User: The target is a STAS/SEC14 domain-containing protein from Oceanospirillaceae.

Target sequence: MAYSVVKDGEGIISVTYKDKVDLAERYSAVSDACKHIDDIAAVRLLIDVREVVVNMTLNEQKTFGNFLANKYELSEAKVAVLHKSDNNPNQAIDTYAYMQGYHLVEFTDPGEARLWLKGAIA

Starting binder: RRRRRRRRRRRLLLNSEEFEELEEEEFLEFLEALKEFKEYYKENSGGGGNKEEYREEYRELKEEFREEFKEIQEARKEYQ

This is the structural model for those sequences.
């Protein structure tokens, strides 16, 4: 099991990656997440990478980051990345995506991430 | 912040392949800067400092690198 995608009652789309995840599975997860989008201007994503083992070369991670930054459905998304306190395994993806214009904020606490996505904290 | 501004002076003389190398160097430099920022914050606050201030400073660092990267990409487009 590489990922799961759920949309909760508050409208937050949660993508959880677990164990070994390759580039194709990353694309599939994004495709599934986008199926939950009703309004591009109101997309709130929680990307949980606390238990992921990245099975991608650096070049594949850069490719995926570029893909995120150019995905129209995510162009106005508010994105929280949830990782363990010592390490963000998504760092290369997140950094390259951010450099291409895909804005995201990193968190280590799930409650804080959700408050931020709802606009309750800055 | 002062060091990255001095390094950008060379980009105007680059060909297409050299722009790709500069983009790669900037990406790696960004990753290292993020790692150093996190270590600095951890050492100086014990990891439990003002989270709002941390997030704002981290965002500002990311924006600085994004602006530098954007300038590289714009210069590259002028050569194509």
């Amino acid at each position: 099991m590489a990922y799961s995608v759920v949309k909760d009652g508050e409208g937050i789309i949660s993508v959880t990656y677990k164990d070994k995840v390759d580039l194709a599975e990353r694309y599939s997860a994004v495709s599934d997440a986008c199926k939950h989008i009703d309004d591009i201007a109101a997309v709130r994503l929680l990307i949980d990478v606390r238990e992921v083992v990245v099975n991608m070369t650096l070049n594949e991670q850069k490719t995926f980051g570029n893909f995120l930054a150019n995905k129209y459905e995510l162009s106005e998304a508010k994105v929280a990345v949830l990782h363990k306190s010592d390490n963000n395994p998504n760092q290369a993806i997140d950094t390259y995506a951010y450099m291409q214009g895909y804005h995201l904020v990193e968190f280590t606490d799930p409650g804080e991430a959700r408050l931020w996505l709802k606009g309750a904290i800055a | 912040r002062r060091r990255r501004r001095r390094r950008r002076r060379r980009r105007l003389l680059l060909n297409s392949e050299e722009f790709e190398e500069l983009e790669e160097e900037e990406f790696l430099e960004f990753l290292e800067a993020l790692k150093e920022f996190k270590e600095y914050y951890k050492e100086n606050s014990g990891g439990g400092g003002n989270k709002e201030e941390y997030r704002e400073e981290y965002r500002e660092l990311k924006e600085e690198f994004r602006e530098e990267f954007k300038e590289i990409q714009e210069a590259r487009k002028e050569y194509q």

All structures and binding changes here are computed predictions, not measurements.

The first design has F27W, G49D and K62R. Binder F27 rests against target L58, K62, A92, T95, Y96 and M99, loop residue G49 has no steady contact, and the binder's own K62 meets target Y98 and the L104 backbone. Would this be a gain or a loss for binding?

Model: A large predicted gain, so this becomes the template for further mutations. W27, in helix 1, keeps those partners and adds hydrogen bonds to target T95 and the A92 backbone. R62 adds packing on target L104, while D49 stays unengaged. The larger, hydrogen-bonding indole is a plausible cause, though no mutation is isolated.

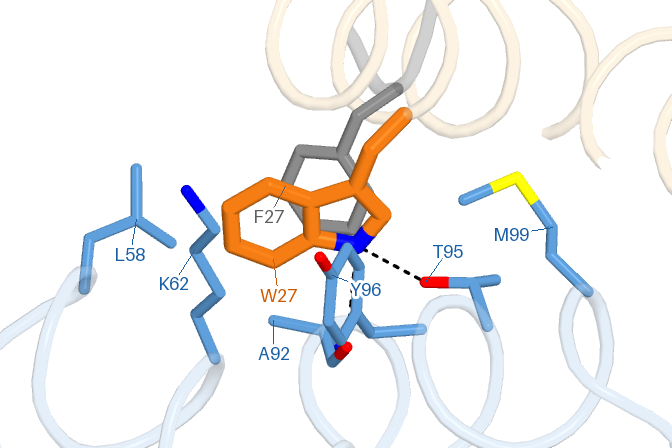
F27W, with the old side chain gray, the new one orange, and target L58, K62, A92, T95, Y96 and M99 blue. The close-ups each come from a single predicted structure, whose polar contacts are dashed; the description keeps to bonds found in a majority of the models.

User: E24, in binder helix 1, forms a salt bridge with target K62. Quick sanity check on E24D: gain, loss, or wash?

Model: Gain, as predicted, and D24 joins the template. The bridge persists, so the contacts don't explain the improvement. Perhaps the shorter side chain gives up less flexibility when it pairs.

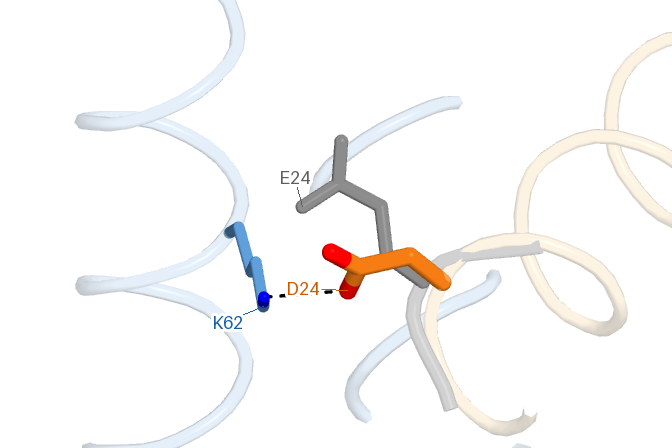
E24D beside target K62.

User: R66, in binder helix 2, lies against target Y98, M99 and G101 and hydrogen-bonds to the Y98 and Y102 backbones. Might R66M be expected to bind more poorly?

Model: Yes, much poorer binding is expected, with no reliable placement on the target. Methionine is long and flexible too, but cannot donate arginine's hydrogen bonds, which is probably the trouble.

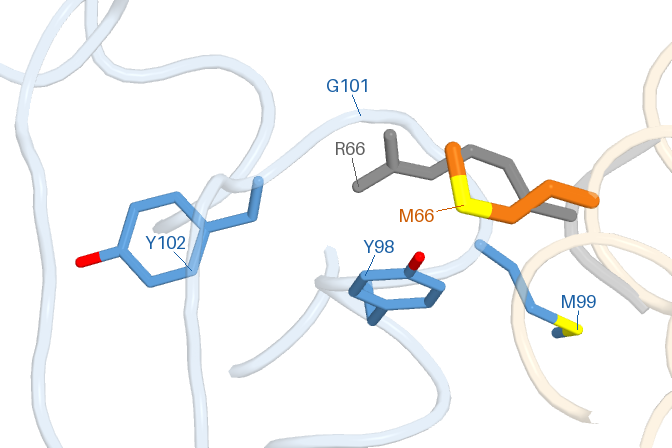
R66M overlaid on the template's pose, near target Y98, M99, G101 and Y102.

User: Would R66Y, replacing that same arginine, be a gain or a loss?

Model: A large predicted loss, again without a trustworthy pose. A ring with one hydroxyl apparently cannot replace arginine's reach, charge and multiple donors.

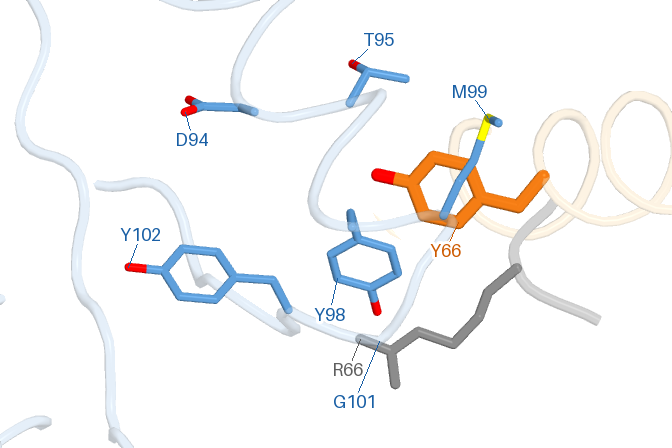
R66Y near target Y98, M99, G101 and Y102.

User: Binder E26 grazes target M99, while Y58, in helix 2, packs against target E106 and hydrogen-bonds to its side chain and backbone. E26Y with Y58V: gain, loss, or wash?

Model: Loss, and a large one in the prediction. Y26 still only grazes M99, V58 has no steady contact, and binder R66 loses target Y98 and Y102. Valine is probably too short to reach E106.

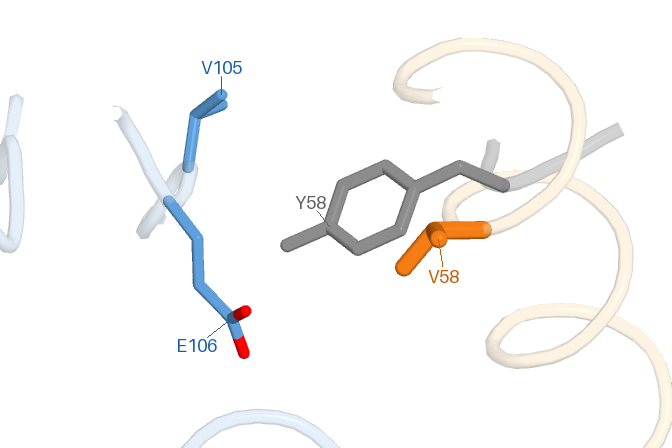
Y58V beside target V105 and E106.

User: In binder helix 2, R55 salt-bridges to target E112, and F69 covers target Y96, M99 and Q100. Might R55L with F69L bind more poorly?

Model: Yes, far poorer binding is expected, and no dependable complex emerges. The missing charge pair, the missing ring, or both could be responsible.

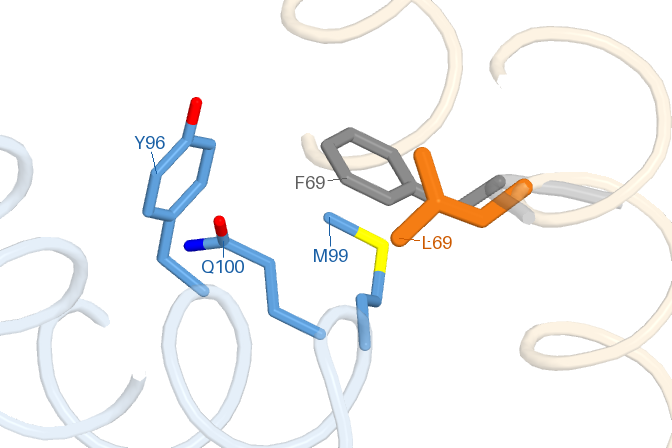
F69L overlaid on the template's pose, near target Y96, M99 and Q100.

User: K38, in binder helix 1, hydrogen-bonds to target Q91 and salt-bridges to E106. Would K38L, with that same F69L, be a gain or a loss?

Model: A large predicted loss, with the pose uncertain. Leucine can make neither of lysine's polar links. F69L is also suspect, being shared with the previous design, but neither design tests it alone.

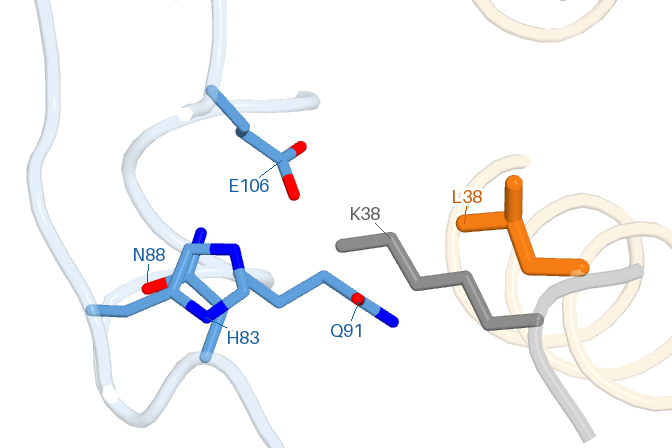
K38L overlaid on the template's pose, near target H83, N88, Q91 and E106.

User: Binder loop residue R8 has no steady contact, F30 touches target T95, Y98 and M99, and R62 meets target Y98 and the L104 backbone. Quick check on R8A, F30A and R62P: gain, loss, or wash?

Model: Loss, predicted to be large, with no settled pose. Proline probably disrupts helix 2, and alanine at 30 removes most of a hydrophobic side chain.

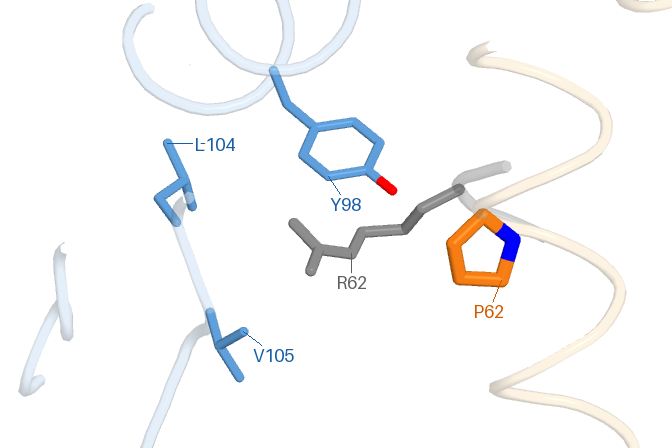
R62P overlaid on the template's pose, near target Y98, L104 and V105.

User: Binder W27, F30 and F69 surround target M99, with W27 also hydrogen-bonding to target A92 and T95. Might W27F, F30A and F69Y together bind more poorly?

Model: Yes, much poorer binding is expected. F27 loses both hydrogen bonds and its packing on target K62 and A92, while A30 reaches only M99. Y69 gains a hydrogen bond to target Y96, which seemingly cannot offset the thinner packing from helix 1.

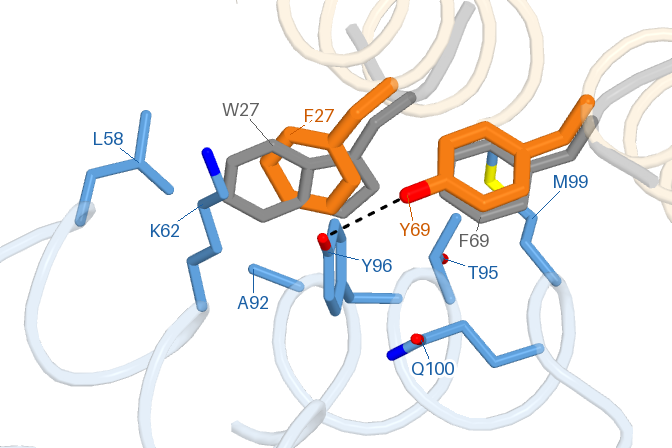
W27F and F69Y among target L58, K62, A92, T95, Y96, M99 and Q100.

User: Binder E23 skims target Y96, Q73 skims target Q100, and R66 holds the target backbone at Y98 and Y102. Would E23L, R66F and Q73L be a gain or a loss?

Model: A large predicted loss, without a credible pose. Replacing R66 could be enough to explain it, given both single mutations there, so this says little about the leucines.

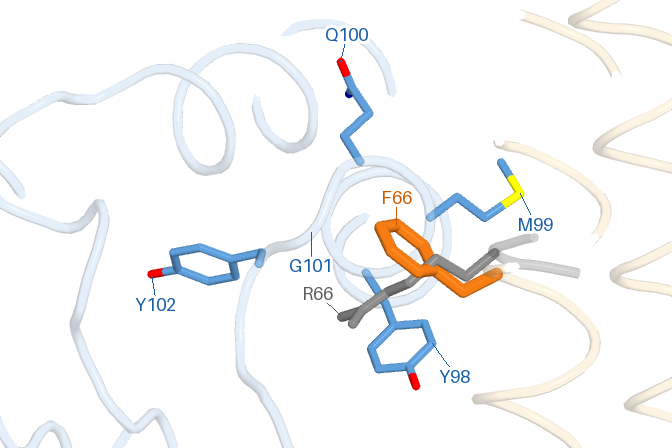
R66F overlaid on the template's pose, near target Y98 through Y102.

User: In binder helix 2, E63 hydrogen-bonds to target Y98, F65 brushes target M99, and F69 covers target Y96, M99 and Q100. E63D, F65H and F69N: gain, loss, or wash?

Model: Loss, by a wide predicted margin, and the binder cannot be placed reliably. Swapping two phenylalanines for polar residues likely strips the hydrophobic cover from M99, though the shorter D63 may contribute.

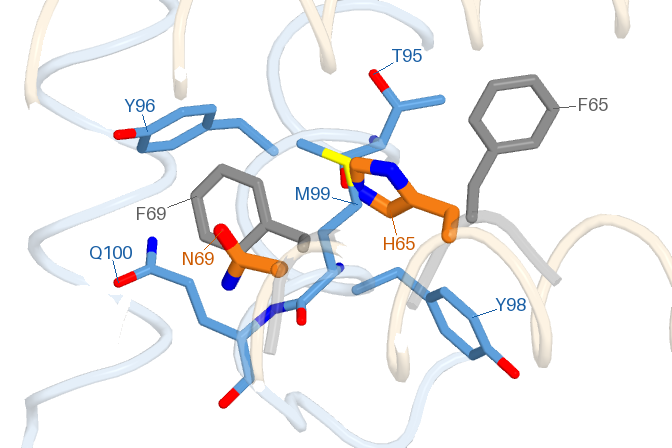
F69N and F65H overlaid on the template's pose, near target Y96, Y98, M99 and Q100.

User: In binder helix 1, L31 touches target Q91, A92 and T95, and L34 touches Q91. Might L31F with L34Y bind more poorly?

Model: Yes, far poorer binding is expected. F31 now meets target T95 and Y96, and Y34 meets T95 and M99. Binder D24 loses its salt bridge, and W27 loses target L58 and K62. The two bulky rings together seem to shift the helix.

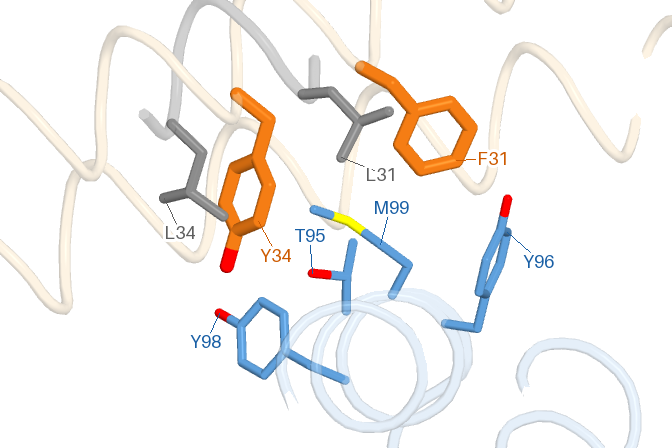
L31F and L34Y near target T95, Y96, Y98 and M99, with the old binder overlaid on the new pose.

User: Binder E26 grazes target M99, and R62 meets target Y98 and the L104 backbone. Would E26L with R62A be a gain or a loss?

Model: A predicted gain, and both enter the template. L26 packs against M99, while A62 keeps Y98 but gives up the L104 hydrogen bond, which appears dispensable. Binder R55 gains packing on target V105 and F107. Better burial of M99 or a resettled helix 2 could explain the gain.

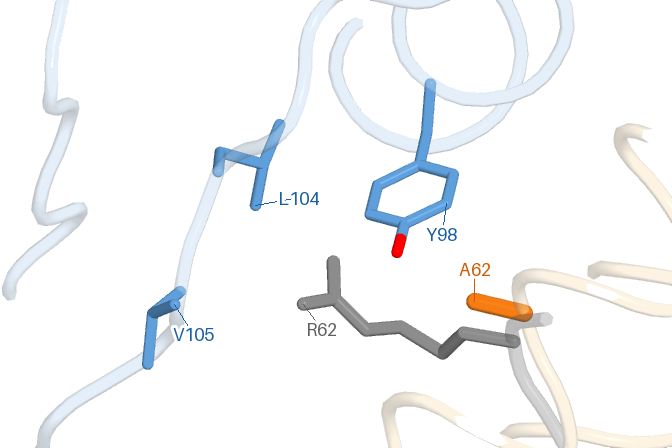
R62A beside target Y98, L104 and V105.

User: Binder L26 now sits on target M99, K38 links to target Q91 and E106, and Y58 also holds E106. Quick check on L26F, K38E and Y58L: gain, loss, or wash?

Model: Loss, a large one by prediction, with no convincing pose. E38 would put a negative charge beside E106, and L58 lacks tyrosine's hydroxyl, so both links to that acid are probably lost. The effect of F26 is unclear.

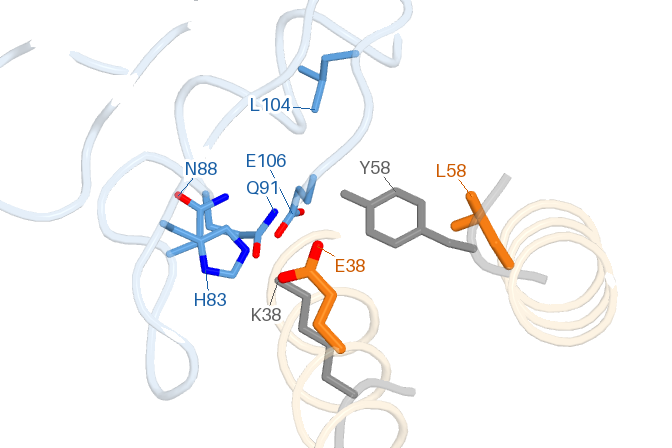
K38E and Y58L overlaid on the template's pose, near target N88, Q91, L104 and E106.

User: Binder L34 touches target Q91, and Y58 hydrogen-bonds to target E106. Might L34I with Y58F bind more poorly?

Model: Yes, poorer binding is expected. I34 retains Q91, but F58 only skims Q91 and E106. That points to the missing hydroxyl, although isoleucine may share the blame.

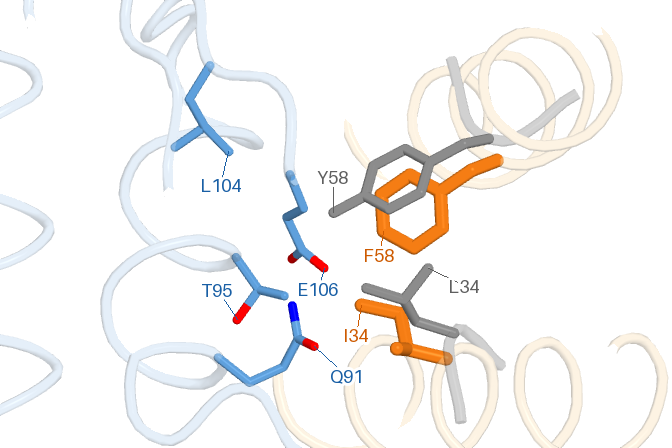
Y58F and L34I near target Q91, T95, L104 and E106.

User: In this template, binder F65 packs against target M99. Would F65L be a gain or a loss?

Model: A large predicted loss. L65 makes no lasting contact, and binder F69 loses target Y96. The ring probably both reaches M99 and supports F69, one helical turn away.

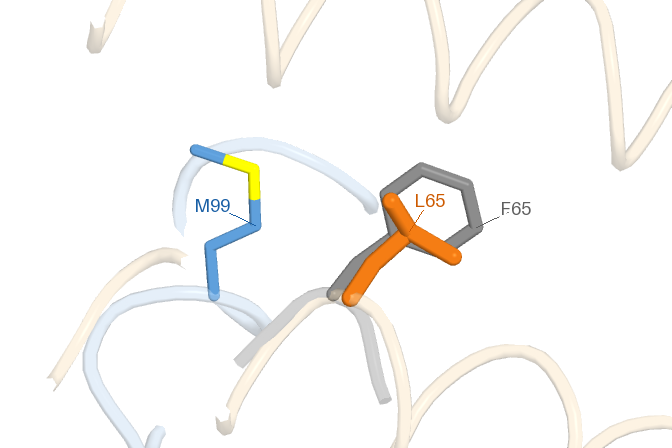
F65L beside target M99.

User: Binder L31 touches target Q91 and T95, K38 links to target Q91 and E106, and A62 touches target Y98. L31F, K38L and A62M: gain, loss, or wash?

Model: Loss, predicted to be large, with the pose unresolved. Crowding at 31 and lost polar links at 38 would fit earlier designs, but none of the three is isolated.

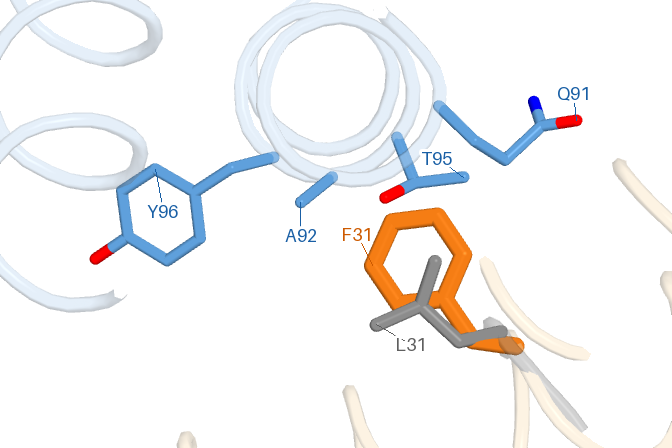
L31F overlaid on the template's pose, near target Q91, A92, T95 and Y96.

User: Binder E20 salt-bridges to target K62, L34 touches target Q91, and F65 touches target M99. Might E20D, L34Y and F65Y bind more poorly?

Model: Yes, poorer binding is expected. Y34 adds hydrogen bonds to target N88 and E106, and Y65 keeps M99. However, D20 loses the bridge, binder K38 loses its bond to Q91, and L31 loses target T95. The new contacts may simply displace more useful ones.

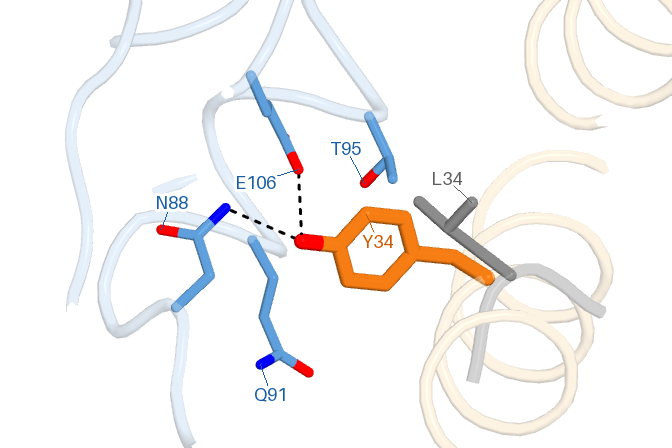
L34Y among target N88, Q91, T95 and E106.

User: Which design comes out best overall?

Model: The template carrying E24D, E26L, F27W, G49D and K62A (by way of R62), which is predicted to bind far better than the start, with a confidently modelled interface.

Its sequence: RRRRRRRRRRRLLLNSEEFEELEDELWLEFLEALKEFKEYYKENSGGGDNKEEYREEYRELAEEFREEFKEIQEARKEYQ

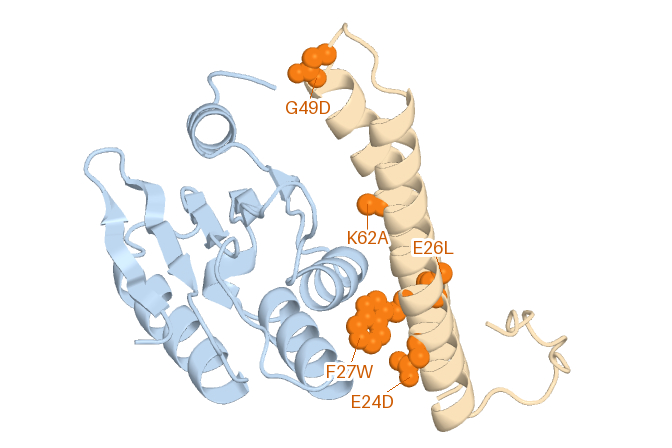
The whole final complex, with the target pale blue, the binder pale orange, and side chains that differ from the start as orange spheres.

User: What does this target want from a binder?

Model: The predictions favor hydrophobic cover over the target helix bearing T95, Y96 and M99. Binder W27 supplies both packing and hydrogen bonds, supported by phenylalanines at 30, 65 and 69 and leucines at 26, 31 and 34.

Around that core, they favor matched polar partners: binder E20 and D24 for target K62, K38 and the Y58 hydroxyl for target E106, K51 and R55 for target E112, and R66 for the target stretch from Y98 to H103. Alanine suffices at binder position 62. The evidence is most direct for D24, F65 and R66, which single mutations isolate.

They disfavor replacing R66 or shrinking F65. Less certainly, since these mutations come in groups, they also disfavor smaller or more polar replacements for the core rings, removing the partners of target E106, bulky rings at binder 31 and 34, and proline within helix 2.